Mutations in a nanobody designed against a Pseudonocardia protein

The target is a DUF4873 domain-containing protein from Pseudonocardia.

Target sequence: MTADDEGYRGPATLVVAGETIDVEVLLDARHEPFDGRLHWSGRVRACRRLGELLGTRGGPAEIRTPGHAAVGTLSEPDPWNRFRITGTGPPPFGLDGPPPPETD

Starting nanobody, numbered sequentially along the chain: QVQLQESGGGLVQAGGSLRLSCAASGSVSGIILYGWYRQAPGKQRELVAHSFIGSSPYYADSVKGRFTISRDNAKNTVYLQMNSLKPEDTAVYYCNAIQLGSGGDLDDYWGQGTQVTVSS

A model of the two together, with the target as the first chain:
């Protein structure tokens, strides 16, 4: 049985525009071999308060999950205030060991 | 375009204290976060503390109550006050900064690291 997607689904805290906002996120990370850096991205479930703070411009945010934190960029809100968040470097969630090996 | 230089590491007995400094130089406007990470031998680099603009600091559970991040804006310097040090705090400590550019891009910068060794 293959493992679930490498990522994080669950609660997070955003620190943005001087405010702390509890949200739900769906995040993943991928290693980009050509630049040697991890890239992570995902979506923030609908959050009216983010739309009120950021409008359509977005902006930088710290994202915290249990035991982890990182900084990324919130952008591309839809009409339901679901923002995309992206970043590079250490992701705001734990990576569970190396990628699962293919089954024999 | 931002350079970070750590200092203040060294050898200290368990229960002791150290203060790490990280001086930022170059084009330092737009820095929105300073952070401290550490890497012990044989382990992955782990977050110790973040100081994000406009919010209270974040600390890893293993250091809460013992470590304090602070900054001196006049000197473009961030500090990590480490009290009640334990042997498990032994690591190379790295300063990190995130800069927001005029186009909205984030750039991250890292120092070279400073060794902290806590003897029992």
């Amino acid at each position: 049985m293959t493992a679930d997607d490498e990522g994080y689904r669950g609660p997070a805290t955003l620190v943005v525009a001087g405010e702390t906002i509890d949200v739900e996120v769906l995040l993943d990370a991928r290693h980009e071999p050509f630049d040697g850096r991890l890239h992570w991205s995902g979506r923030v479930r609908a959050c009216r308060r983010l739309g009120e703070l950021l409008g359509t411009r977005g902006g930088p945010a710290e994202i915290r999950t249990p035991g982890h934190a990182a900084v990324g960029t919130l952008s591309e809100p839809d009409p339901w205030n679901r923002f995309r968040i992206t970043g590079t470097g250490p992701p705001p969630f734990g990576l569970d060991g190396p990628p699962p090996p293919e089954t024999d | 375009q931002v350079q970070l230089q750590e200092s203040g590491g060294g050898l200290v007995q368990a229960g002791g204290s150290l203060r790490l400094s990280c001086a930022a130089s170059g084009s330092v406007s737009g820095i929105i976060l300073y952070g401290w990470y550490r890497q012990a031998p044989g382990k992955q680099r782990e977050l110790v503390a973040h100081s994000f603009i406009g919010s209270s600091p974040y600390y890893a559970d293993s250091v809460k109550g013992r470590f304090t991040i602070s900054r001196d804006n006049a000197k473009n310097t961030v500090y990590l006050q480490m009290n009640s040090l334990k042997p498990e705090d032994t690591a190379v400590y790295y300063c990190n900064a995130i800069q927001l550019g005029s186009g909205g891009d984030l750039d991250d910068y890292w120092g070279q690291g400073t060794q902290v060794t806590v003897s029992s």

All structures and binding effects described here are computed predictions, not measurements.

In the first trial, H50N+L100F is predicted to weaken binding. In the starting design, which serves as the template, CDR2 residue His50 hydrogen-bonds to target Glu62 and lies against Ala69 and Ala70, while CDR3 residue Leu100 grazes target Pro60. The variant cannot be placed reliably. The shorter asparagine may fall short of Glu62, but the two mutations cannot be judged separately.

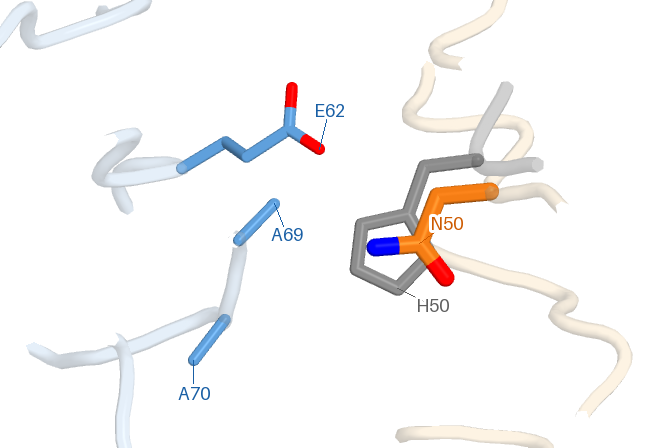
H50N near target Glu62, Ala69 and Ala70, with the old side chain gray, the new one orange and target residues blue. These views use one predicted model apiece and draw its polar contacts as dashes; the text counts only contacts that most of the models share.

The predicted effect of Y58R+L106Y is strongly unfavorable. In CDR2, Tyr58 rests against target Arg64 and Ala69 and hydrogen-bonds to the backbone of His68; in CDR3, Leu106 meets target Gly72. No dependable binding arrangement emerges for the variant. Arginine could be repelled by Arg64, and tyrosine could be too bulky beside Gly72.

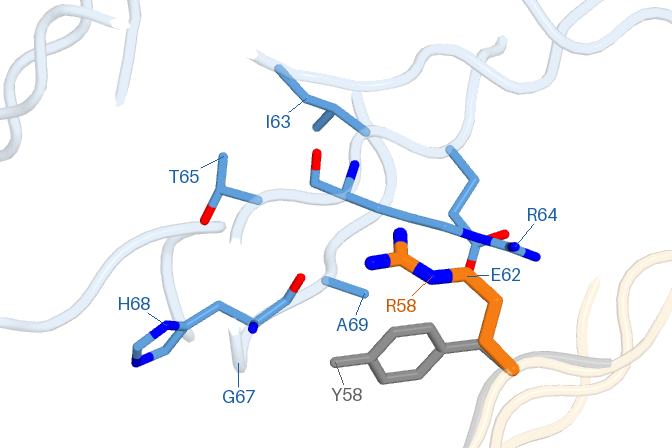
Y58R, overlaid on the template's pose, near target Arg64, His68 and Ala69.

Relative to the template, H50D+Y58F is expected to bind far worse, and its position on the target is uncertain. Aspartate puts a negative charge where histidine bonded to target Glu62, a plausible source of repulsion. Phenylalanine removes the hydroxyl of binder Tyr58, although this trial cannot show whether that matters.

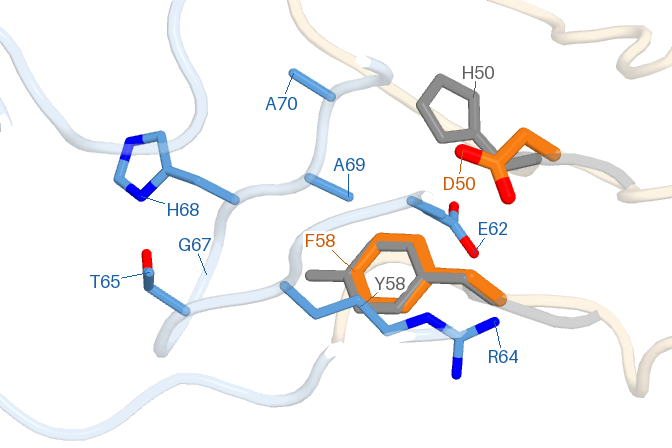
H50D+Y58F, overlaid on the template's pose, near target Glu62, Arg64, His68 and Ala69.

For G104L, the prediction is better binding. Gly104 in CDR3 has no lasting contact with the target, whereas leucine reaches target Gly58, Gly59 and Thr73, and its backbone hydrogen-bonds to Thr73. The side chain probably covers surface left open by the two target glycines, and may also steady the binder's loop. This variant becomes the template.

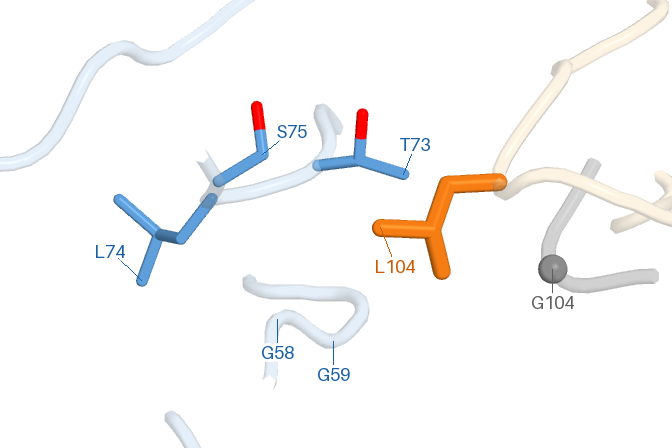
G104L beside target Gly58, Gly59 and Thr73.

With L106N installed, the nanobody is predicted to be a far inferior binder. Leu106 now spans target Val71, Gly72 and Thr73, and the asparagine variant has no well-defined placement. A short polar side chain probably cannot replace leucine's coverage of this strand.

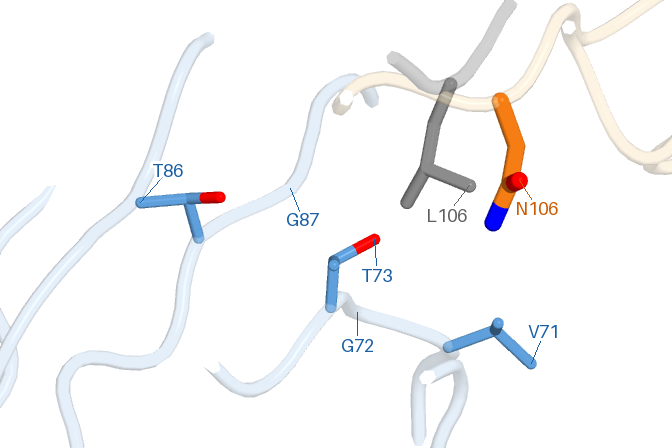
L106N beside target Val71, Gly72 and Thr73.

L106Q leaves predicted binding about as it is. Glutamine gives up target Val71 but stays against Gly72 and hydrogen-bonds to Thr73, including its backbone. Elsewhere, binder Asp108 gains contact with target Thr88, while binder Ile32, Phe52 and Ser56 lose their links to target Pro60, Val15 and Arg64, respectively. One carbon longer than asparagine, glutamine seems to reach polar partners that offset the losses. The template keeps leucine.

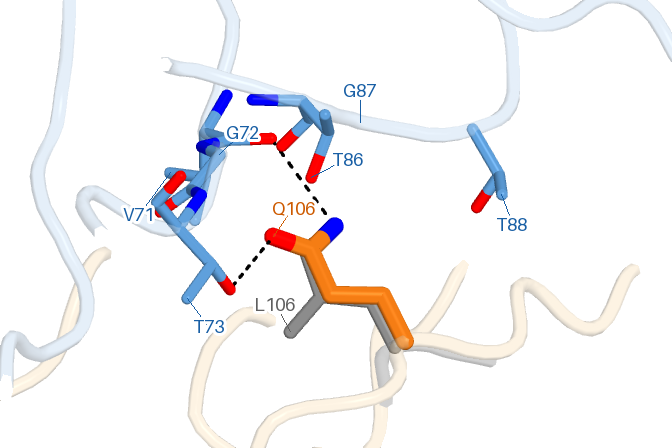
L106Q beside target Val71, Gly72 and Thr73.

The computed effect of L106Y alone is highly unfavorable. Leucine's fit along target Val71 to Thr73 gives way to an unresolved arrangement. Tyrosine here is therefore damaging even without Y58R, perhaps because a rigid ring does not fit so close to the target backbone.

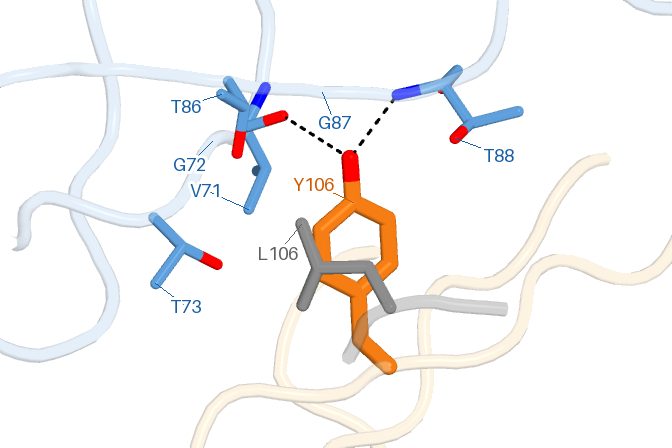
L106Y beside target Val71, Gly72 and Thr73.

Compared with the template, L106F is expected to bind much worse, again without a reliable placement. Phenylalanine is hydrophobic like leucine and lacks tyrosine's hydroxyl, so ring size or shape is the likelier problem beside target Gly72.

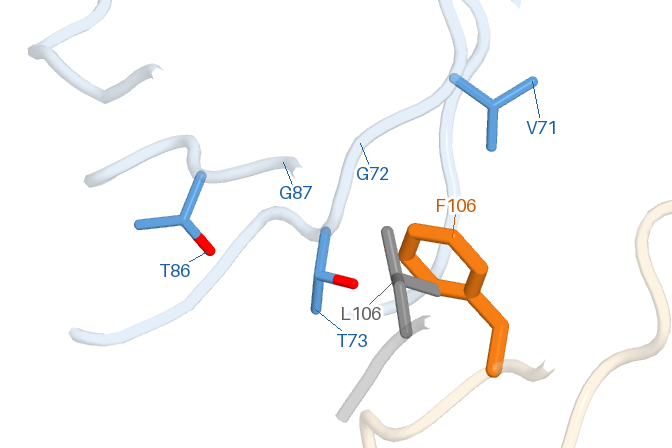
L106F beside target Val71, Gly72 and Thr73.

For S55A+Y58F, the modelled outcome is better binding. In CDR2, alanine keeps serine's contact with target Val15 and may suit that nonpolar neighbor better. Tyr58 in this template touches target Arg64 and Ala69 but no longer bonds to His68; phenylalanine retains both contacts and adds Gly67 and His68. Neither mutation can be credited alone, although the result points to aspartate as the likelier cause of the H50D+Y58F loss. Both mutations enter the template.

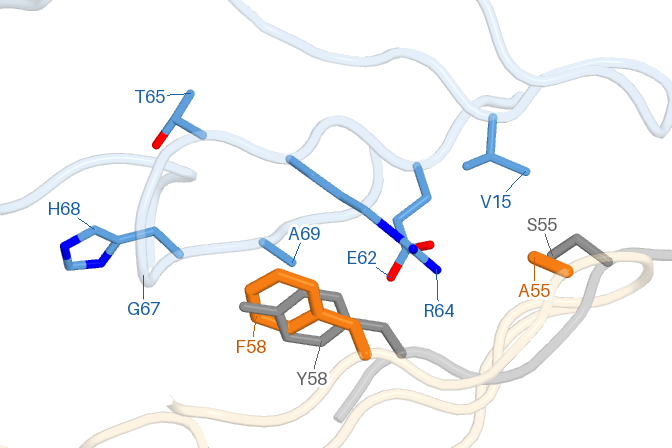
S55A+Y58F near target Val15, Arg64, Gly67, His68 and Ala69.

With I32Y in place, the design is predicted to be a markedly inferior binder. Tyrosine at this CDR1 position still meets target Pro60, as isoleucine does, but binder Leu104 loses target Gly59. The larger ring may disturb the neighboring CDR3 contact.

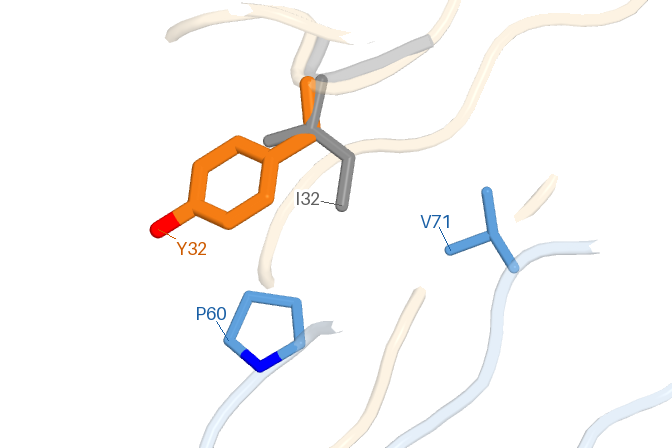
I32Y near target Pro60 and Val71.

H50I is predicted to weaken binding greatly. Isoleucine keeps target Ala69 but loses Ala70 and the hydrogen bond to Glu62, and binder Ala55 parts from target Val15. A purely nonpolar side chain probably leaves the Glu62 carboxylate without a needed partner.

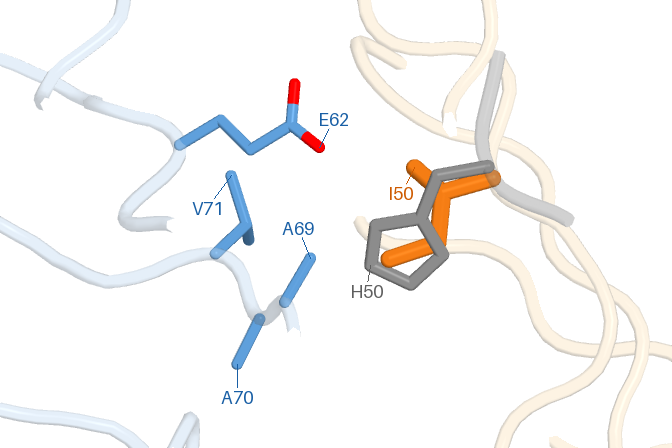
H50I near target Glu62, Ala69 and Ala70.

The predicted effect of F58M+L100I is very unfavorable. Methionine holds target Arg64 and Ala69 but not Gly67 or His68, while isoleucine preserves leucine's contact with target Pro60. Binder His50 gains close contact with target Glu62, and binder Ala55 loses Val15. Removal of the flat ring is a plausible cause, though L100I may contribute.

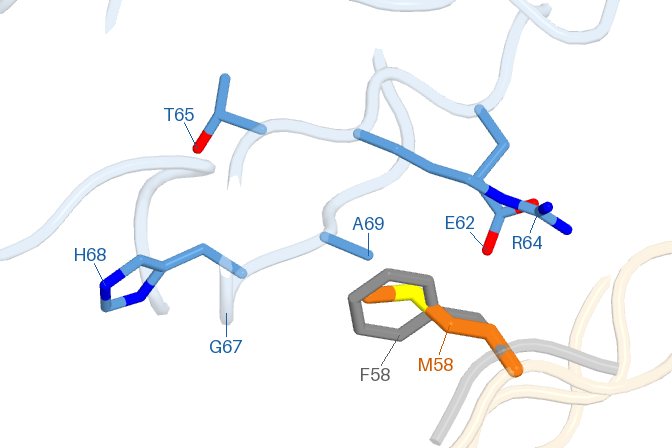
F58M near target Arg64, Gly67, His68 and Ala69.

Relative to the template, A55N+F58K is expected to bind far worse, and the model settles on no clear arrangement. Asparagine brings a larger, polar group to target Val15, while lysine replaces the ring with a positive charge near target Arg64. Either could be harmful.

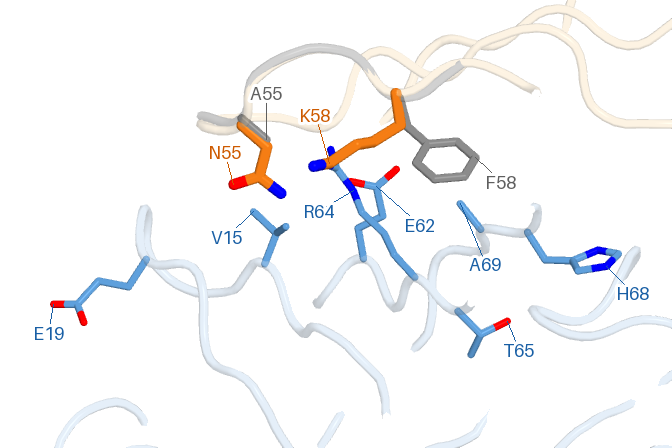
A55N+F58K, overlaid on the template's pose, near target Val15, Arg64, His68 and Ala69.

For I32F, the prediction is much worse binding. Phenylalanine keeps target Pro60 and adds Val71, and binder His50 gains close contact with Glu62. However, binder Phe52, Ala55 and Leu104 lose target Val71, Val15 and Gly59, respectively. As with tyrosine, the ring appears to hold its place at the expense of other binder residues.

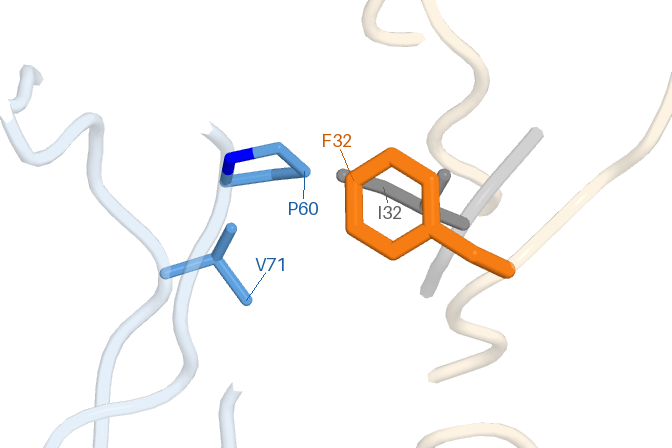
I32F near target Pro60 and Val71.

With only F58K installed, the nanobody is computed to be a far inferior binder. Of phenylalanine's target partners, lysine retains just Ala69, and a new close contact between binder His50 and target Glu62 does not compensate. Lysine is thus damaging without A55N, probably through lost ring contacts and repulsion from target Arg64.

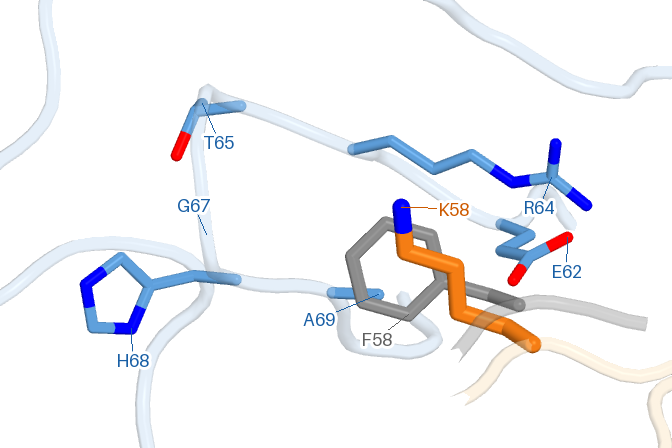
F58K near target Arg64, Gly67, His68 and Ala69.

D108N is predicted to strengthen binding. Asp108 in CDR3 forms a salt bridge with target Arg37, whereas asparagine only brushes target Thr88. Binder framework residue Gln44 gains contact with target Pro99, and binder Ala55 loses Val15. These contacts do not readily explain the improvement. The mutation is carried forward.

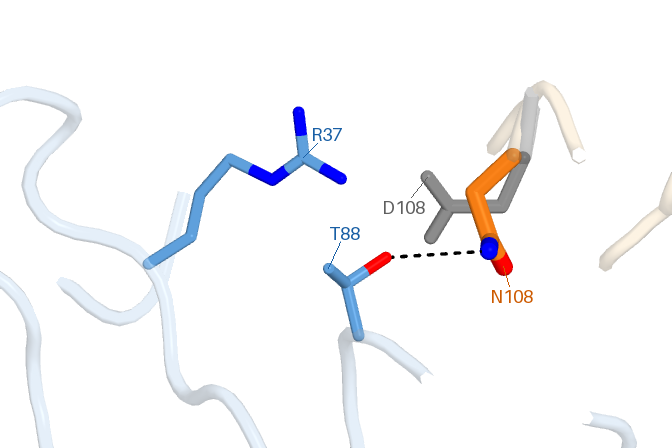
D108N near target Arg37 and Thr88.

The best design combines S55A+Y58F+G104L+D108N. It is predicted to bind far better than the starting nanobody, and its interface is modelled with confidence.

Final sequence: QVQLQESGGGLVQAGGSLRLSCAASGSVSGIILYGWYRQAPGKQRELVAHSFIGASPFYADSVKGRFTISRDNAKNTVYLQMNSLKPEDTAVYYCNAIQLGSGLDLDNYWGQGTQVTVSS

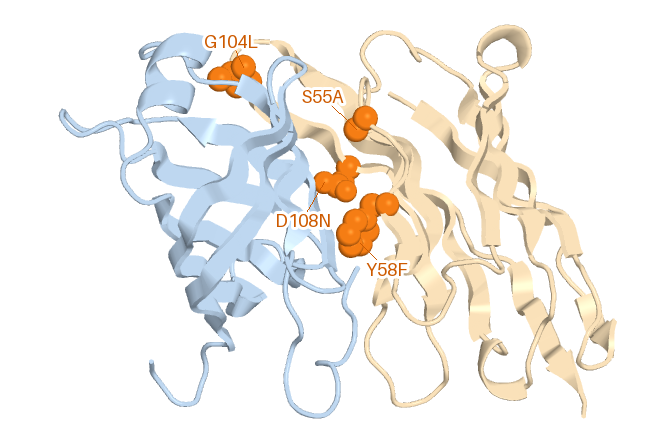
The final complex, with the target pale blue, the binder pale orange and the side chains that differ from the start as orange spheres.

The predictions favor a binder that covers the target from Gly58 to Thr73 with mostly nonpolar side chains and a few well-placed hydrogen bonds. In CDR2, they favor histidine at position 50 to bond with target Glu62, and an aromatic ring at 58 against Arg64 through Ala69, with phenylalanine preferred when accompanied by Ala55. In CDR3, they favor leucine at 104 against target Gly58, Gly59 and Thr73, leucine or glutamine at 106, and asparagine over aspartate at 108. In CDR1, isoleucine at 32 suits target Pro60.

Other contacts in the final model are untested by mutation. Binder Leu33, Phe52 and Ile98 gather around target Val71, and the backbone of binder Ser56 bonds to Arg64. From the framework, Leu47 meets target Ala69, while Tyr37 and Trp110 meet Pro90.

The predictions argue against aromatic rings at binder positions 32 and 106, asparagine at 106, isoleucine at 50 and lysine at 58. Asparagine or aspartate at 50 and arginine or methionine at 58 are also suspect, although each appears only alongside a second mutation.